Biochemist: A methionine sits in a loop of the target, with a glutamate beside it and an isoleucine close by. The target is a DUF5666 domain-containing protein from Chitinophagaceae: MASKTKKIILYSIAGMVLIGTSIGYKMYNKEHFSVSGTRPSAAIAAIILHQTFSTDSTTAKNTFIGDEANQKIIQVDGEIAAIKEDQQGNTIILLKTATDGAFINCTMEGRTERINAGSKIVLKGICTGYNFDSEMGIPGDVILIRCIISN

The starting design is a 91-residue minibinder: NRMSMEELLEEFRRYLKKFNDIYFEFIKRYGKEGEDFEEFDRLYGKFVREFNEFVRMKNAAGADYDELYEYFRDALKDILKAIEKFKKFVD

Structural biologist: That methionine is the target's Met136, and the binder faces the site with helices 1 and 2. Every structure and every shift in binding here comes from computation, with nothing measured.

Biochemist: What does Arg13Asn do in the binder's helix 1?

Structural biologist: It is predicted to impair binding severely. Arg13 forms salt bridges with the target's Asp133 and Glu135 and lies against Met136. Asparagine is short and neutral, so it probably cannot serve this acidic patch, and no reliable bound arrangement emerges.

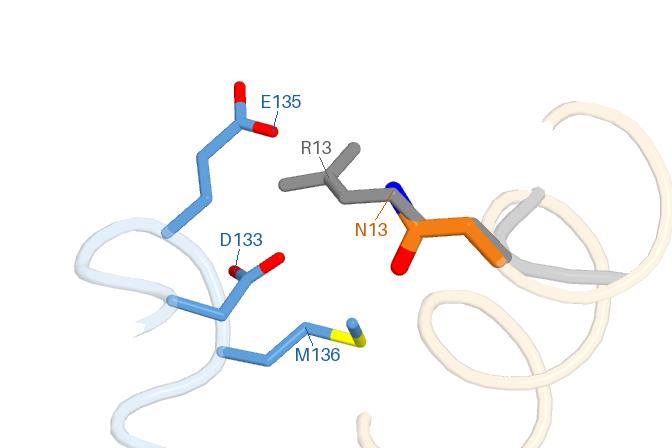
Arg13Asn laid onto the earlier pose near Asp133, Glu135 and Met136, with the old side chain gray, the new one orange and target residues blue. Only one of the repeated predictions is pictured each time, with dashes for its possible hydrogen bonds; the discussion ignores those that don't recur across predictions.

Biochemist: And Ala60Asn, in a binder loop?

Structural biologist: That is predicted to be harmless, with no real gain. Ala60 has no consistent contact, while asparagine rests against the target's Ile92. The added contact seems to count for little, and the starting design remains the current lead.

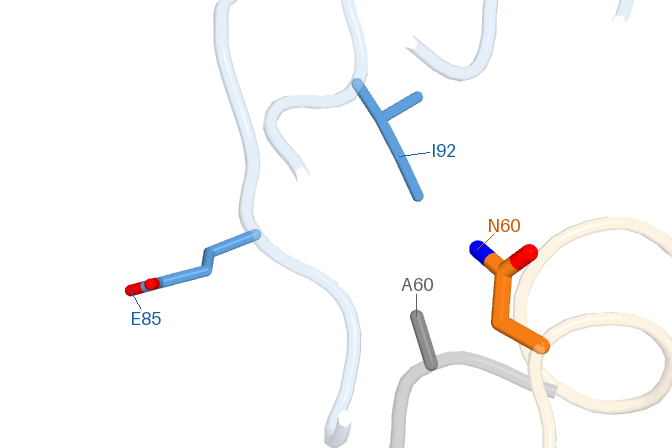
Ala60Asn with the target's Glu85 and Ile92.

Biochemist: How does Arg13Leu fare?

Structural biologist: It is far inferior by the score. Leucine could in principle pack against the target's Met136, but it cannot pair with Asp133 or Glu135, and the complex becomes uncertain. A greasy side chain alone appears insufficient here.

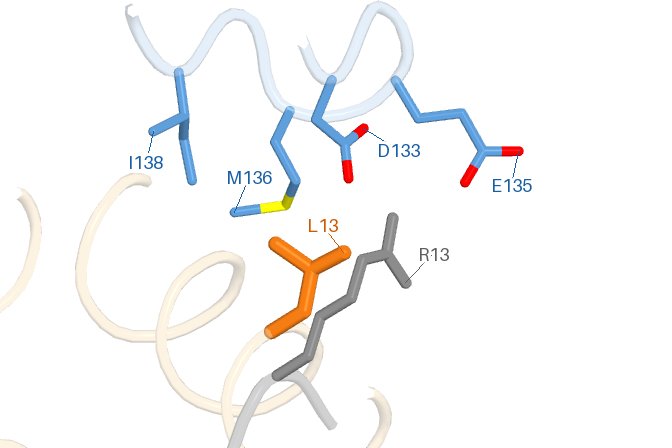
Arg13Leu with the target's Asp133, Glu135, Met136 and Ile138.

Biochemist: What about Arg49Tyr, on helix 2?

Structural biologist: The calculation strongly disfavors it. Arg49 lies along the target's Asp100 and forms a salt bridge with it. Tyrosine brings a rigid ring and no positive charge, which may be why the binder finds no dependable placement.

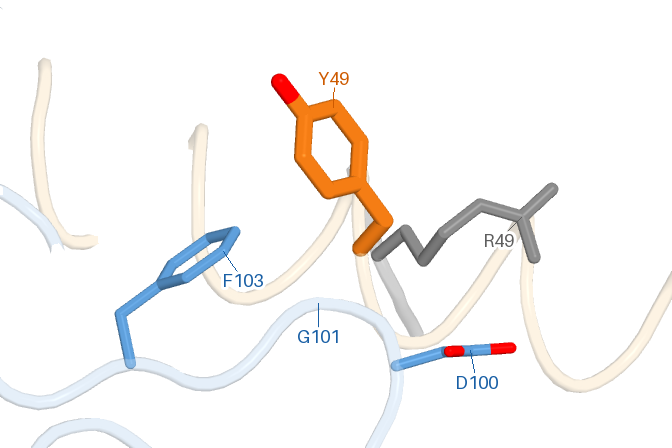
Arg49Tyr with the target's Asp100, Gly101 and Phe103.

Biochemist: Phe51Leu swaps one hydrophobic residue for another on that helix. What follows?

Structural biologist: It is predicted to be very harmful. The Phe51 ring packs against the target's Asp133, Met136 and Ile138, whereas leucine touches Phe132 instead. I infer that the broad, flat ring fills this surface in a way that a smaller, branched side chain cannot.

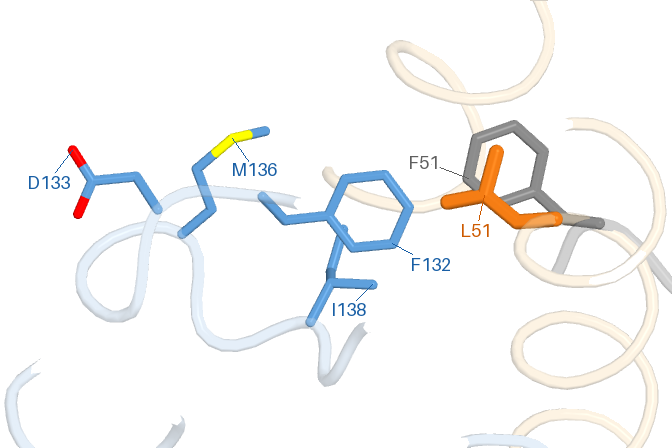
Phe51Leu with the target's Phe132, Asp133, Met136 and Ile138.

Biochemist: And Lys17Arg, in helix 1?

Structural biologist: That design is markedly inferior by the score. Lys17 rests against the target's Glu135 and Met136 without a salt bridge, and with arginine there is no trustworthy pose. The charge is the same, so the bulkier tip may be at fault, but the contacts do not settle it.

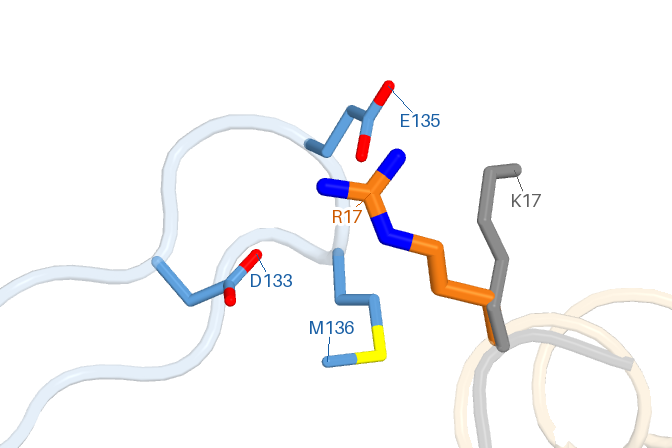
Lys17Arg overlaid on the earlier pose, near the target's Asp133, Glu135 and Met136.

Biochemist: What happens with Arg13His?

Structural biologist: Predicted binding is badly impaired. Histidine is shorter than arginine and mostly uncharged at neutral pH, and the model cannot place the binder with confidence. Together with asparagine and leucine, it suggests that the target's Asp133 and Glu135 call for both reach and positive charge.

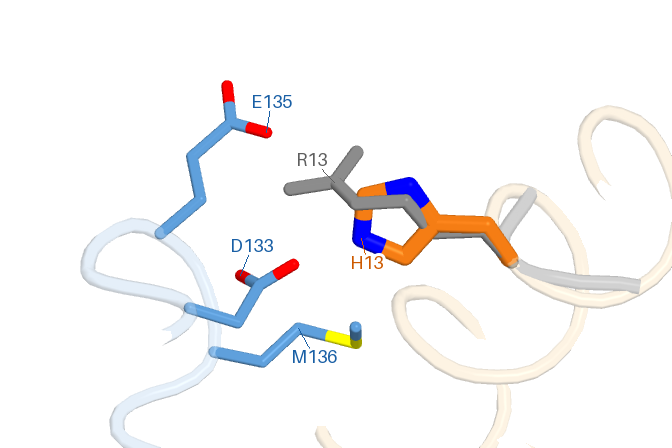
Arg13His overlaid on the earlier pose, near the target's Asp133, Glu135 and Met136.

Biochemist: How about Asn52Leu, in helix 2?

Structural biologist: It is heavily disfavored by the calculation. Asn52 makes a hydrogen bond to the backbone of the target's Pro139. Leucine is similar in size but has no polar group, so it would likely leave that backbone without a partner. No convincing complex results.

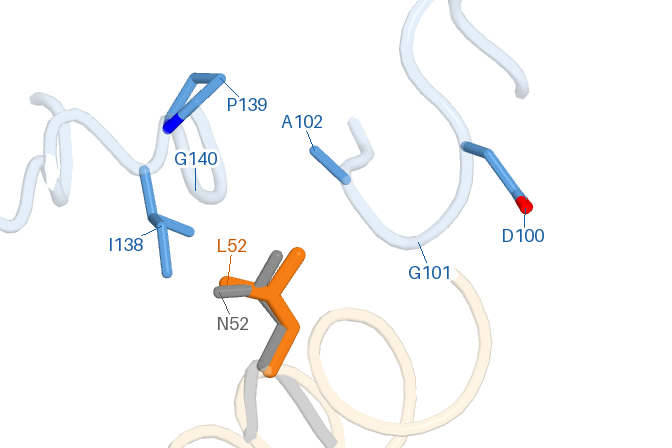
Asn52Leu overlaid on the earlier pose, with target residues including Gly101, Ile138 and Pro139.

Biochemist: Arg56Lys lies a turn further along. What is the prediction?

Structural biologist: It is very harmful, by the calculation. Arg56 packs against the target's Leu94 and Phe103, hydrogen-bonds to the Gly101 backbone and forms a salt bridge with Asp141. Lysine keeps the charge yet yields no settled pose. Arginine's flat guanidinium group, which donates hydrogen bonds in several directions, is probably what lets it do all this at once.

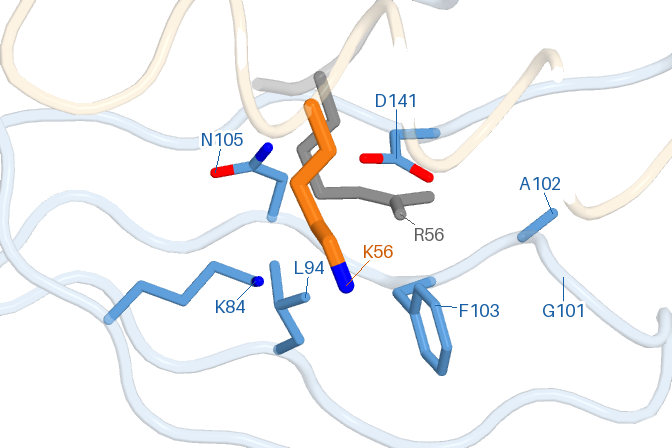
Arg56Lys overlaid on the earlier pose, with target residues including Leu94, Gly101, Phe103 and Asp141.

Biochemist: And Arg49Leu?

Structural biologist: It comes out far inferior by the score. Leucine cannot replace the salt bridge to the target's Asp100, and the binder's position becomes doubtful. Tyrosine fares similarly, so the missing charge is a plausible common cause.

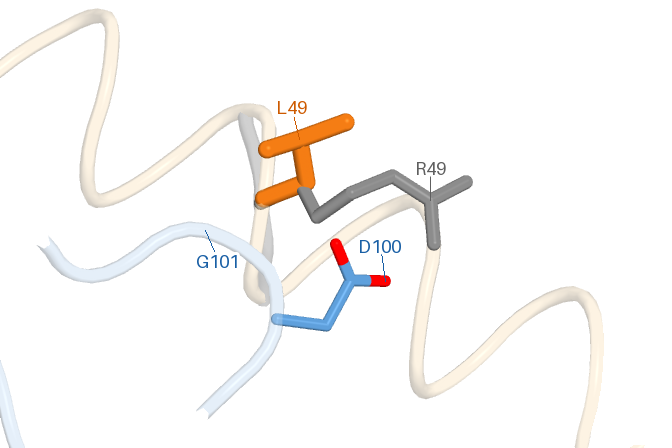
Arg49Leu overlaid on the earlier pose, near the target's Asp100 and Gly101.

Biochemist: What does Asn20Gln do in helix 1?

Structural biologist: It is predicted to improve binding. Asn20 only grazes the target's Met136, while glutamine packs against that residue and hydrogen-bonds to its backbone. The extra methylene apparently brings the same amide group within reach. This design becomes the current lead.

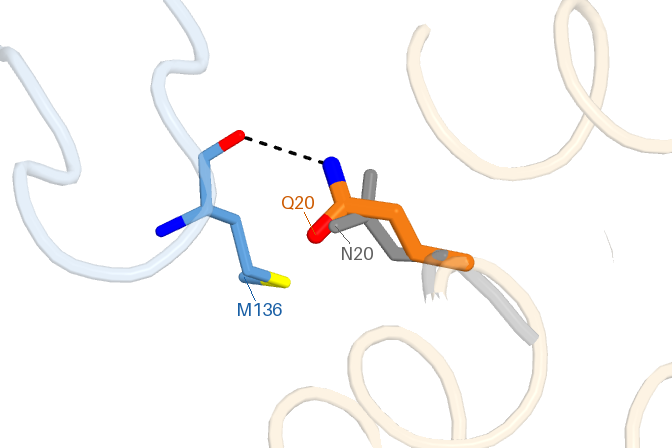
Asn20Gln with the target's Met136.

Biochemist: With Gln20 in place, how does Gly45Arg fare in helix 2?

Structural biologist: The calculation favors it, and the current lead now carries both changes. Gly45 has no regular contact, and arginine merely brushes the target's Asp100. Elsewhere, the binder's Arg13 gains packing against Asp133, and its Asn52 gains a hydrogen bond to the Gly101 backbone. Meanwhile Arg13 loses its salt bridge to the target's Glu135, Lys17 leaves that same glutamate, and Phe51 leaves the target's Ile138. Arginine may steady the helix better than glycine, or complement the nearby negative charge, but these mixed shifts single out no cause.

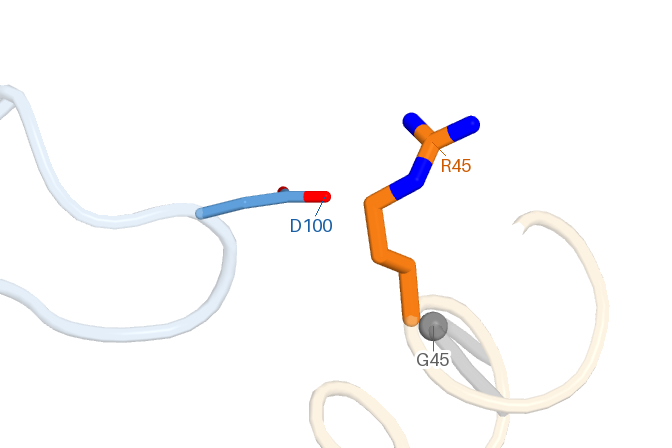
Gly45Arg with the target's Asp100.

Biochemist: What about Tyr44Phe, next door?

Structural biologist: It is inferior to the current lead by the score. Tyr44 lightly touches the target's Ile138, while phenylalanine, lacking the hydroxyl, makes no lasting contact. The binder's Arg13 and Lys17 recover their contacts with Glu135, but Arg13 stops packing against Asp133, and the binder's Ala61 loses its contact with the target's Asp86. The effect may be indirect, through a small shift in how the binder sits. Tyrosine stays.

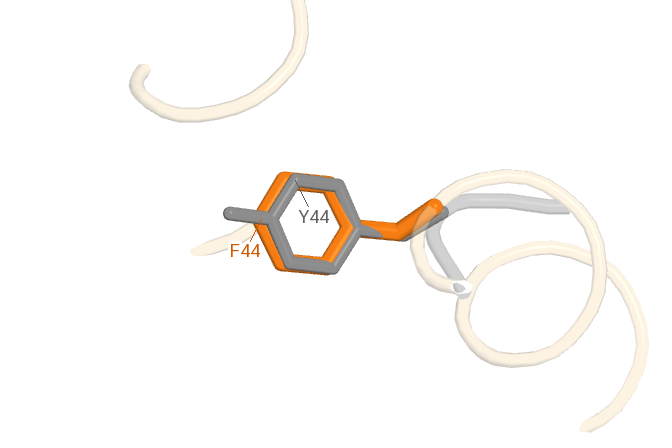
Tyr44Phe, with the old binder laid onto the new pose and no target residue close enough to be drawn.

Biochemist: And Arg56Tyr?

Structural biologist: It is predicted to impair binding greatly. A tyrosine ring might suit the target's Leu94 and Phe103, but it cannot reproduce the salt bridge to Asp141, and no credible pose is found. Packing potential alone seems inadequate here.

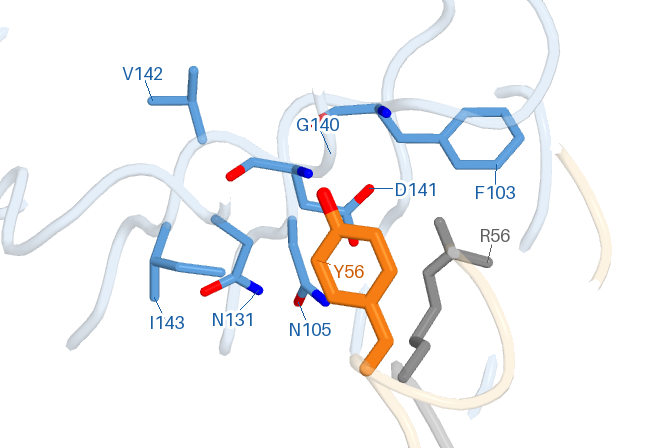
Arg56Tyr overlaid on the earlier pose, with target residues including Phe103, Asn105 and Asp141.

Biochemist: What comes of Ala61Pro, in the binder loop?

Structural biologist: The score is essentially unchanged. Ala61 rests on the target's Asp86, whereas proline just skims Gln87 and Gln88. This edge of the interface appears tolerant, and the current lead keeps its alanine.

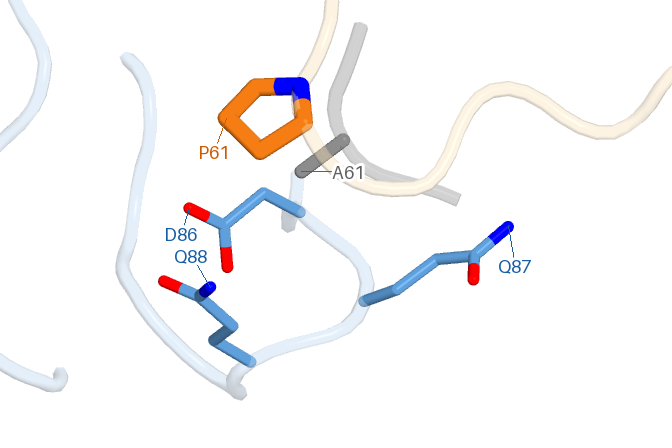
Ala61Pro with the target's Asp86, Gln87 and Gln88.

Biochemist: How does Arg56Thr do?

Structural biologist: It is sharply disfavored by the calculation. Threonine is neutral and probably too short to span the target's Phe103, Gly101 and Asp141, and the bound arrangement is again uncertain. Like lysine and tyrosine, it offers only part of arginine's chemistry.

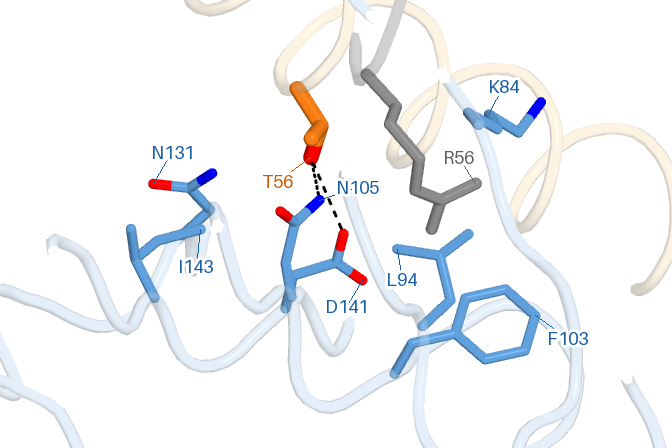
Arg56Thr overlaid on the earlier pose, with target residues including Leu94, Phe103 and Asp141.

Biochemist: Which design is best overall?

Structural biologist: Asn20Gln/Gly45Arg, which is far superior to the start by the score and has a confidently predicted interface. Its sequence is: NRMSMEELLEEFRRYLKKFQDIYFEFIKRYGKEGEDFEEFDRLYRKFVREFNEFVRMKNAAGADYDELYEYFRDALKDILKAIEKFKKFVD

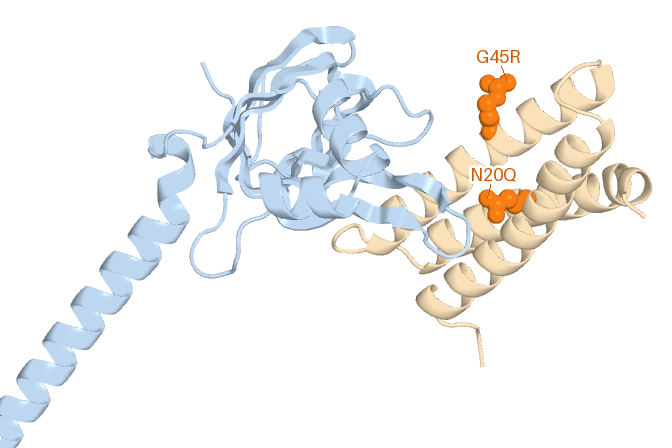
The final complex, with the target pale blue, the binder pale orange and the side chains that differ from the start as orange spheres.

Biochemist: So what does this target want from a binder?

Structural biologist: The predictions favor arginine at binder positions 13, 49 and 56, facing the target's Asp133, Asp100 and Asp141 respectively. Around the target's Met136, they favor a broad aromatic ring at binder position 51, lysine at 17 and glutamine at 20, long enough to reach the backbone. The binder's Asn52 supplies an amide for the backbone of the target's Gly101 and Pro139. Arginine is preferred to glycine at binder position 45, and tyrosine to phenylalanine at 44, though neither makes much direct contact.

The binder's Leu16, Val48 and Glu53 also meet the target, at Met136, Ile138 and Lys84 respectively, but their importance is untested. Loop positions 60 and 61 accept the changes tried without predicted benefit. The calculations argue against putting neutral residues in place of the arginines at 13, 49 and 56, removing the amide at 52, shrinking the ring at 51, or treating lysine and arginine as interchangeable.